# Minibinder variants against Trm112p-like protein

Target, Trm112p-like protein: MINKDLLEIVACPETLQPLTEADGALIARVNAAIAGRTLTNVGGERVTEPIEGGLLREDGQIVYPIRDGIPVLLVDEGIAVPAA

Starting binder: QSIFDELRDVFKKFDDKKIRKDLLGFADDFEKLEEKFLKSDGSEKAKKRAFREAMKIHFDTLMHFVNNGLAGHKAAIFDALYVYNELGELVKQ

Modelled complex:
Amino acid sequence: MINKDLLEIVACPETLQPLTEADGALIARVNAAIAGRTLTNVGGERVTEPIEGGLLREDGQIVYPIRDGIPVLLVDEGIAVPAA
Amino acid sequence: QSIFDELRDVFKKFDDKKIRKDLLGFADDFEKLEEKFLKSDGSEKAKKRAFREAMKIHFDTLMHFVNNGLAGHKAAIFDALYVYNELGELVKQ
């Protein structure tokens, strides 16, 4: 669970769009893709560790992982949202 | 002028002495992290450590804005995000 006041000030490091906390279904889809070894991040690196949560960009296209309770707000670490 | 100097220039404008001192300390922490990483052997272990440290400094900076009612200072918040992203790019190479 991410601090609500923090959510109001975080933004996509690329586009400055607002971010919201990703729901469990999205996180499960991302983690399934990680387990299937089919997921690469924006920086082109394969994502190998499951994420505990994520921050979804307002346009729904990118999720930024949360690791150890900390959002990873780096452009290259963004994950394209898998198709439902 | 370095990206850390640019960040400090923004942080220096805060009138509250304690808030200003703490924010300048975060800018210094980012710069010290870069210096420490550049002096390292550049190994994957060093990159991972630097990545974690940068993430922590950025998070602490954001929570400082939240905890002091500074969420409206978007320019300063975005400048900290920019510096964090530049460091993240450096330590991943």

All structures and binding effects here are computed, not measured, and would need confirming by experiment.

## Helices 3 and 4 along the target surface

Step 1 is Y84→R on binder helix 4, where the tyrosine lies against target L73 and L74. The variant shows far poorer predicted binding than the starting design, our first baseline. No reliable pose emerges, so the arginine's contacts are unknown. A flexible, charged side chain is probably a poor cover for these leucines.

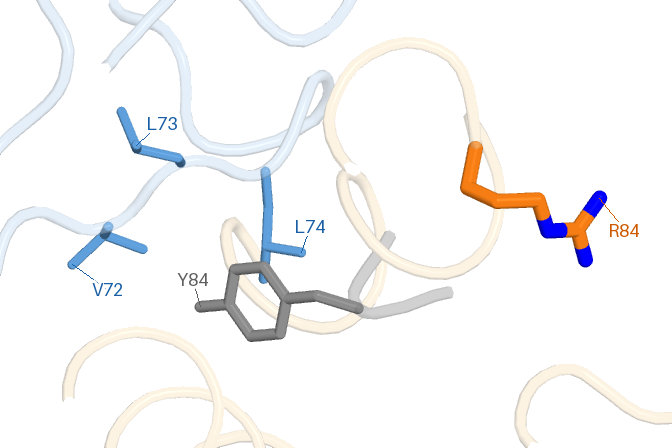
Y84→R laid onto the earlier pose, with the old side chain gray, the new one orange and target V72, L73 and L74 blue. In every panel, a dashed line is a polar contact in that particular model; the text goes by what most predictions agree on, which may be fewer bonds.

Step 2, Y84→Q, puts a neutral amide in place of the same ring beside target L73 and L74. If the binder takes on this mutation, its engagement is expected to be severely impaired. The complex is again uncertain. Since glutamine is uncharged, loss of the ring looks like the problem common to both variants.

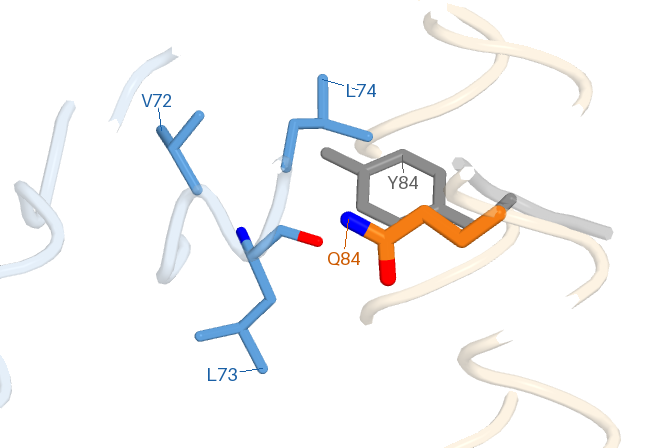
Y84→Q beside target V72, L73 and L74.

Step 3 is L62→I on helix 3, where the leucine nestles against target L6 and I9. This is predicted to render the binder much less potent at binding than the baseline. Its placement on the target is unresolved. Isoleucine keeps the size and greasiness but branches nearer the backbone, which suggests that shape matters here.

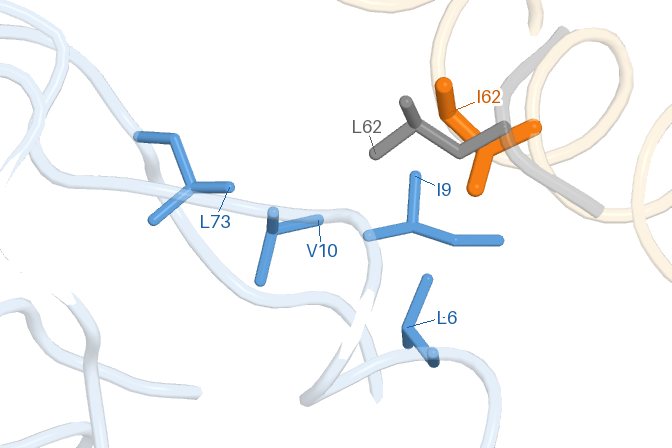
L62→I with target L6, I9, V10 and L73.

Step 4, K56→A, trims a helix 3 lysine that has no lasting contact with the target. The mutation badly compromises computed affinity. There is no dependable pose, and the contacts do not explain the loss. One possibility is that removing a positive charge weakens attraction to a target that is acidic overall.

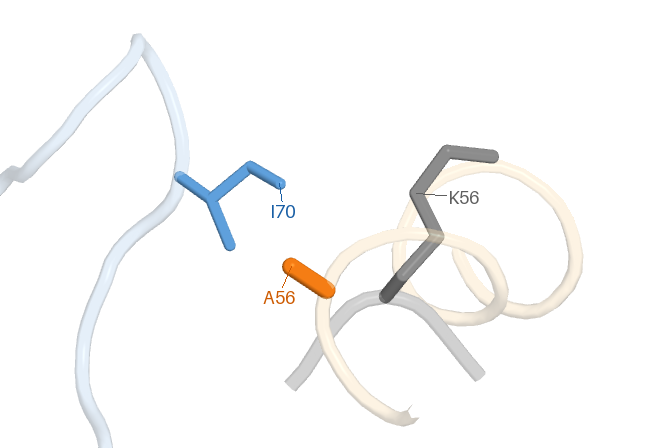
K56→A laid onto the earlier pose, near target I70.

Step 5 is F59→R, replacing a helix 3 ring that rests on target L6, I70 and P71. Note on F59→R: it weakens predicted affinity. The variant cannot be placed with confidence. That patch is nonpolar and would presumably offer little compensation for burying a charge.

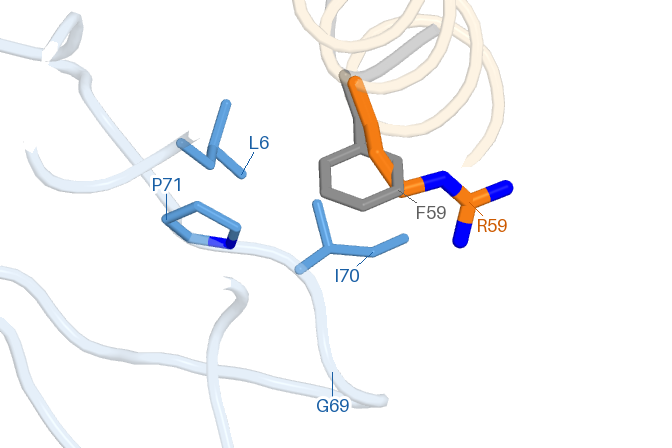
F59→R with target L6, G69, I70 and P71.

Step 6, E89→K, reverses the charge of a helix 4 residue that makes no persistent target contact. The variant shows far better predicted binding. The lysine finds no steady partner either, so direct contacts do not account for the gain. Longer-range electrostatics may, since helix 4 runs near target D76 and E77. E89→K is carried forward in the baseline.

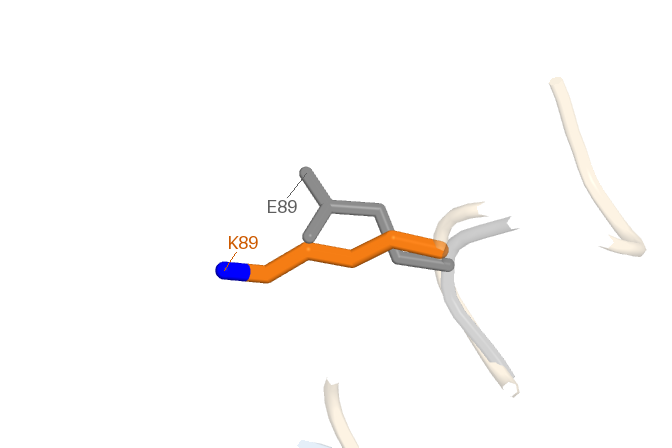
E89→K, with no target residue near enough to draw.

Step 7 is F51→L on helix 3, where the phenylalanine meets target V72, L74 and E77. With this mutation, engagement is expected to be enhanced. The leucine only grazes target L74, so the gain comes despite reduced contact. Perhaps the smaller side chain lets its neighbours seat more comfortably. The baseline now carries F51→L and E89→K.

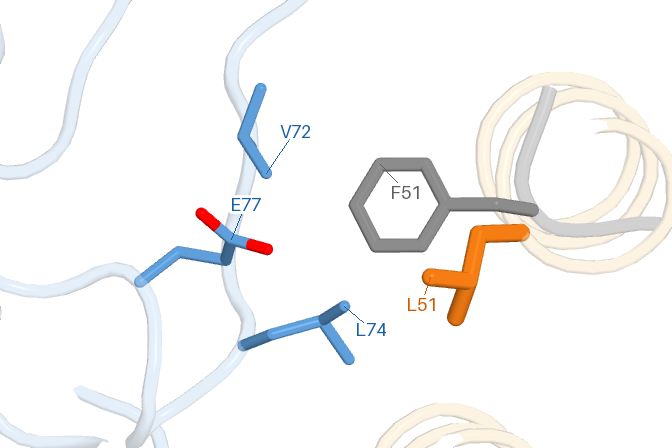
F51→L with target V72, L74 and E77.

Step 8, L62→F, returns to the binder leucine that touches target L6 and I9. The change is predicted to leave the binder far less potent at binding than the baseline. No trustworthy pose results. With isoleucine also disfavored, the site seems to need leucine's particular shape, and a ring may crowd it.

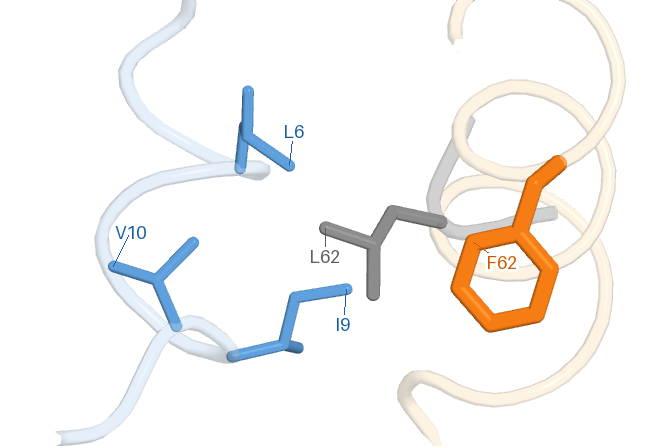
L62→F laid onto the earlier pose, with target L6, I9 and V10.

## Helix 1, away from the contact surface

Step 9 is V10→T in the binder's first helix, where the valine has no regular contact with the target. The mutation largely spares computed affinity. Threonine also stays clear of the target, and its similar shape probably makes it easy to accommodate. The baseline keeps valine.

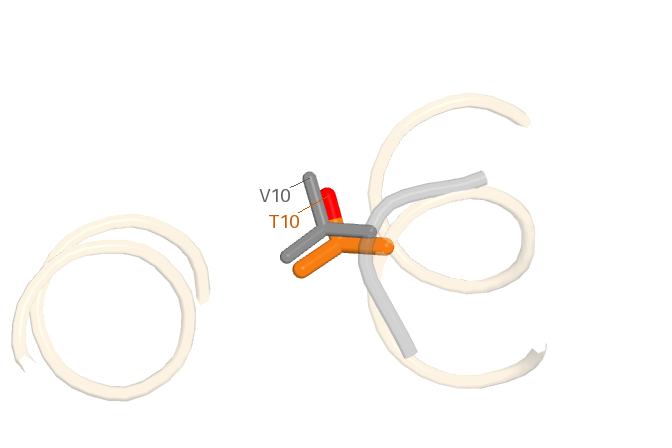
Binder V10→T, with no target residue within drawing range.

## Contacts around target I9, P13 and L73

Step 10 is F78→N on helix 4, whose ring leans on target L16 in the baseline. Note on F78→N: it sharply weakens predicted affinity. Asparagine makes no stable target contact, and binder K74 loses its hydrogen bond to the backbone of target E8. The large nonpolar ring may hold this stretch of helix in position.

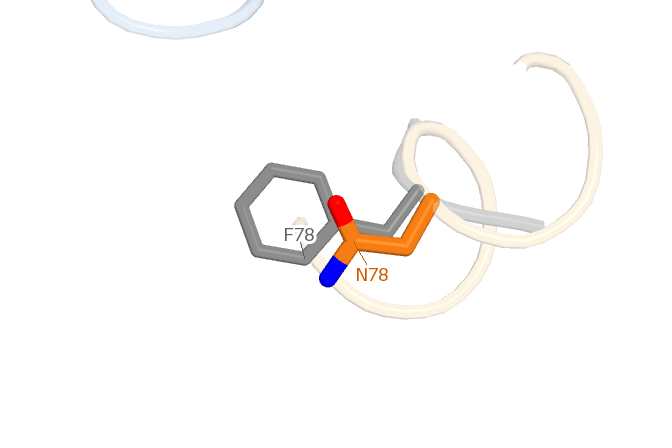
F78→N with the old binder laid onto the new pose and no target residue close enough to draw.

Step 11, F65→L, changes a helix 3 residue that only brushes target I9. The variant shows much poorer modelled binding. Leucine loses that light touch, binder V66 leaves target L6, and the hydrogen bond from binder K74 to target E8 disappears. The ring probably braces nearby interface residues, so a marginal contact need not mean a dispensable side chain.

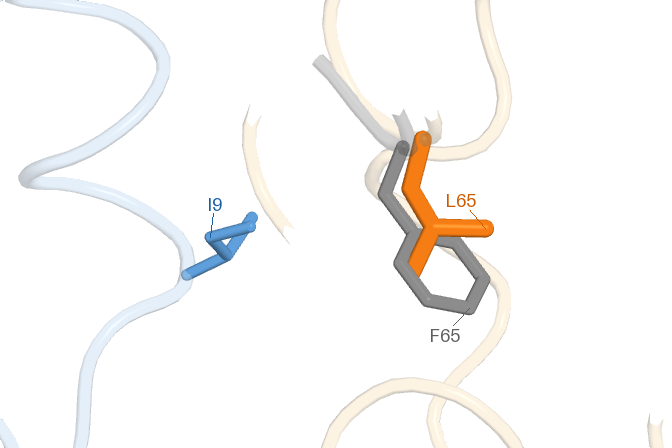
F65→L near target I9.

Step 12 is N85→T on helix 4. The asparagine sits against target P13 and L74 and hydrogen-bonds to the backbone of target L73 and V75. If the binder takes on threonine, its engagement is expected to be greatly impaired. Only the P13 contact survives, while binder M55 and H58 part from target I70 and L73, respectively. Threonine is polar too, but it likely lacks the reach and geometry that let the amide fasten onto this backbone.

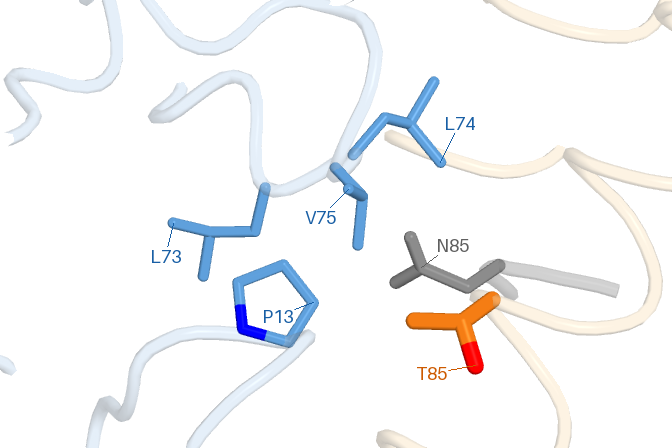
N85→T with target P13, L73, L74 and V75.

Step 13, H58→F, exchanges the helix 3 histidine that touches target L73 for another aromatic residue. This is predicted to make the binder much less potent at binding. Phenylalanine still meets target L73, but binder V66 loses target I9. Histidine's smaller size or its polar nitrogens may matter to how the helix sits.

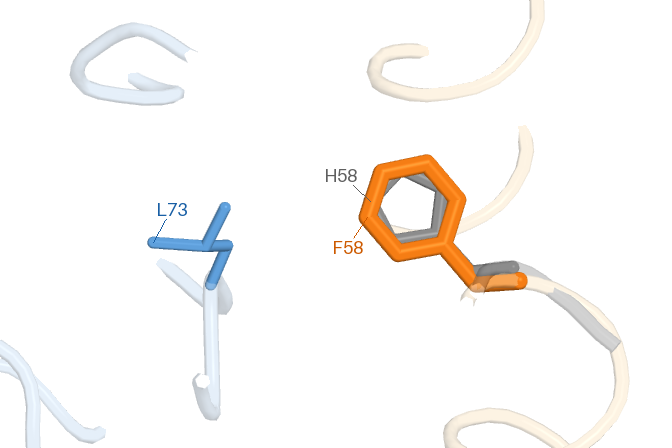
H58→F beside target L73.

Step 14 is Y84→I, an aliphatic replacement for the tyrosine covering target L73 and L74. The mutation heavily compromises predicted affinity. The pose shifts, and the isoleucine lands on target I70. Binder M63 now touches target N3, binder N67 hydrogen-bonds to it, and binder K74 reaches target I9. However, binder H58 loses target L73, and binder L62 loses target L6 and I9. The new contacts apparently cannot replace the old, and all the substitutions at position 84 point to a need for the broad tyrosine ring.

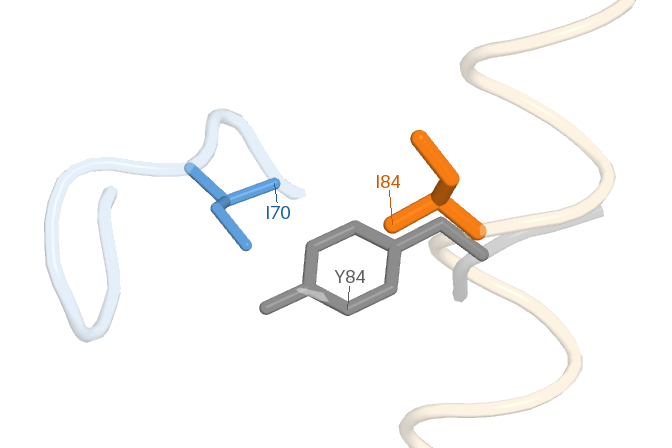
Y84→I near target I70, with the old binder laid onto the new pose.

## Helix 3 and the adjoining loop

Step 15 is M63→W, where the binder's methionine lies on target L6. Note on M63→W: it greatly weakens computed affinity. The pose is too uncertain to assign contacts. A bulky, rigid indole may not fit where a flexible methionine can adapt to the target's helix.

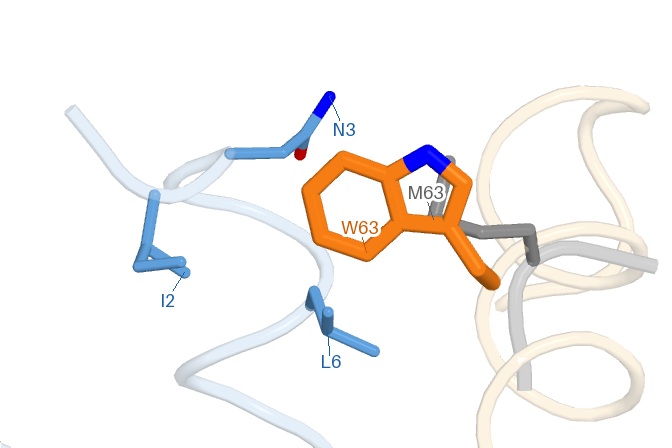
M63→W with target I2, N3 and L6.

Step 16, V66→I, adds a carbon to the binder valine that contacts target D5, L6 and I9. The variant shows far poorer predicted binding. Isoleucine keeps those partners, but binder N85 loses its hydrogen bond to the target L73 backbone and its contact with target L74. The extra bulk may tilt the binder enough to loosen another part of the interface.

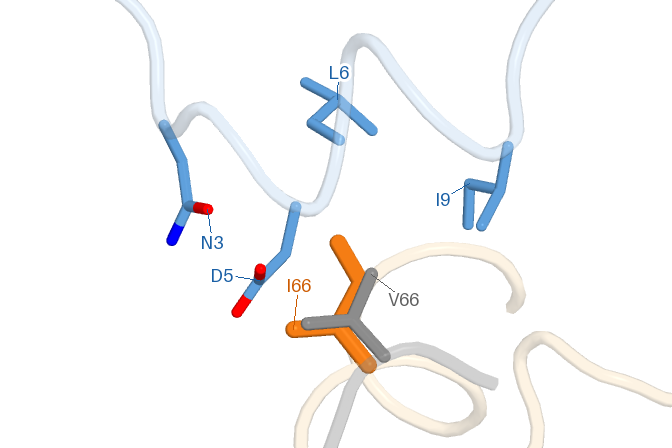
V66→I with target N3, D5, L6 and I9.

Step 17 is A71→Y in the loop between helices 3 and 4, where the alanine just skims target I9. With tyrosine here, engagement is expected to be roughly preserved. The ring settles on target D5 and I9, but the added contact brings no clear benefit, perhaps because it lies at the exposed rim. The baseline keeps alanine.

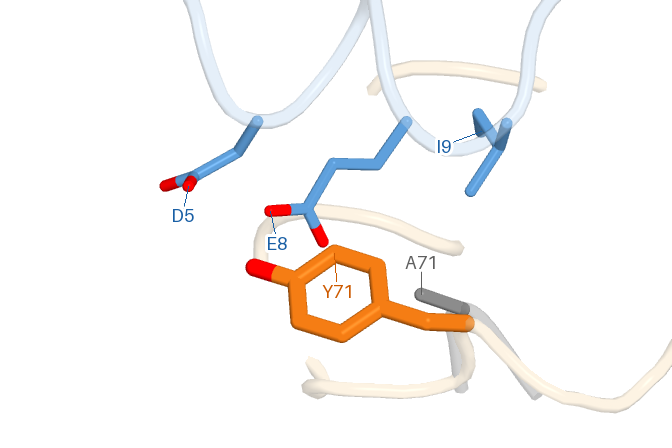
A71→Y with target D5, E8 and I9.

Step 18, H58→R, revisits the histidine resting against target L73. The change is predicted to render the binder far less potent at binding than the baseline. Arginine forms a hydrogen bond to the target L73 backbone, but binder V66, F78 and L81 lose target I9, L16 and P13, respectively. As with phenylalanine, a larger residue here seems to unsettle packing elsewhere.

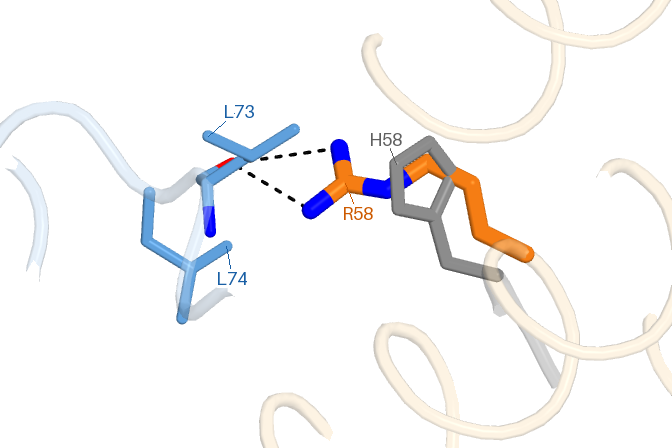
H58→R beside target L73 and L74.

Step 19 is V66→H, placing an imidazole where the valine meets target D5, L6 and I9. The mutation strongly compromises modelled affinity. Histidine retains target D5 and I9 but loses L6. Together with the isoleucine result, this suggests a tight space best filled by a small nonpolar side chain.

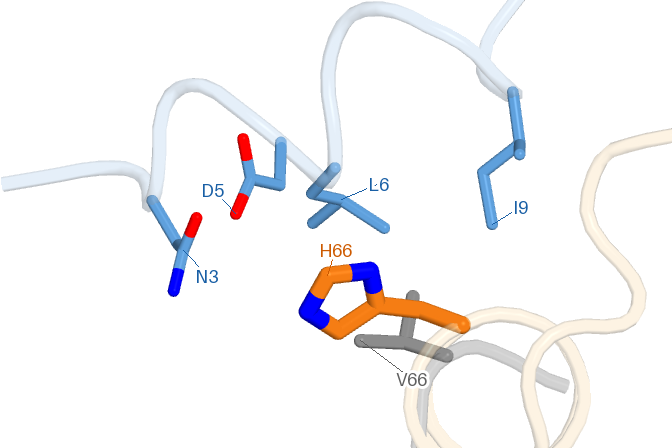
V66→H with target N3, D5, L6 and I9.

## The whole interface

The best design overall carries F51→L and E89→K. It is predicted to bind far better than the start, and its interface is modelled with confidence.

Final binder: QSIFDELRDVFKKFDDKKIRKDLLGFADDFEKLEEKFLKSDGSEKAKKRALREAMKIHFDTLMHFVNNGLAGHKAAIFDALYVYNELGKLVKQ

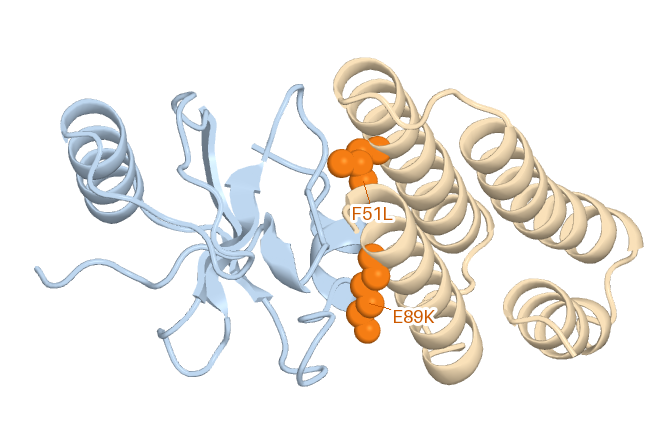
The final complex, with the target pale blue, the binder pale orange and the side chains of F51→L and E89→K as orange spheres.

The predictions favor a closely fitted, mostly nonpolar face on binder helices 3 and 4. On helix 3, they favor aromatic F59 over target L6, I70 and P71, with the leucine shape of L62, flexible M63 and small V66 around target L6 and I9. Compact H58 suits target L73, and binder F65 appears to give support from the side.

On helix 4, they favor the rings of F78 against target L16 and Y84 against target L73 and L74, along with the N85 amide bonded to the backbone of target L73 and V75. Binder M55, I77 and L81 add nonpolar contact, K74 bonds to the target E8 backbone, and K92 forms a salt bridge with target E77, though no step tests these positions.

Around this core, the predictions prefer leucine to phenylalanine at binder position 51 and lysine at 56 and 89, consistent with an acidic target. They are indifferent to V10→T and A71→Y. They disfavor removing the rings at 59, 65, 78 and 84, replacing the amide at 85 with threonine, reshaping L62, and adding bulk at 58, 63 or 66, even when the new side chain keeps its local contacts or gains a hydrogen bond.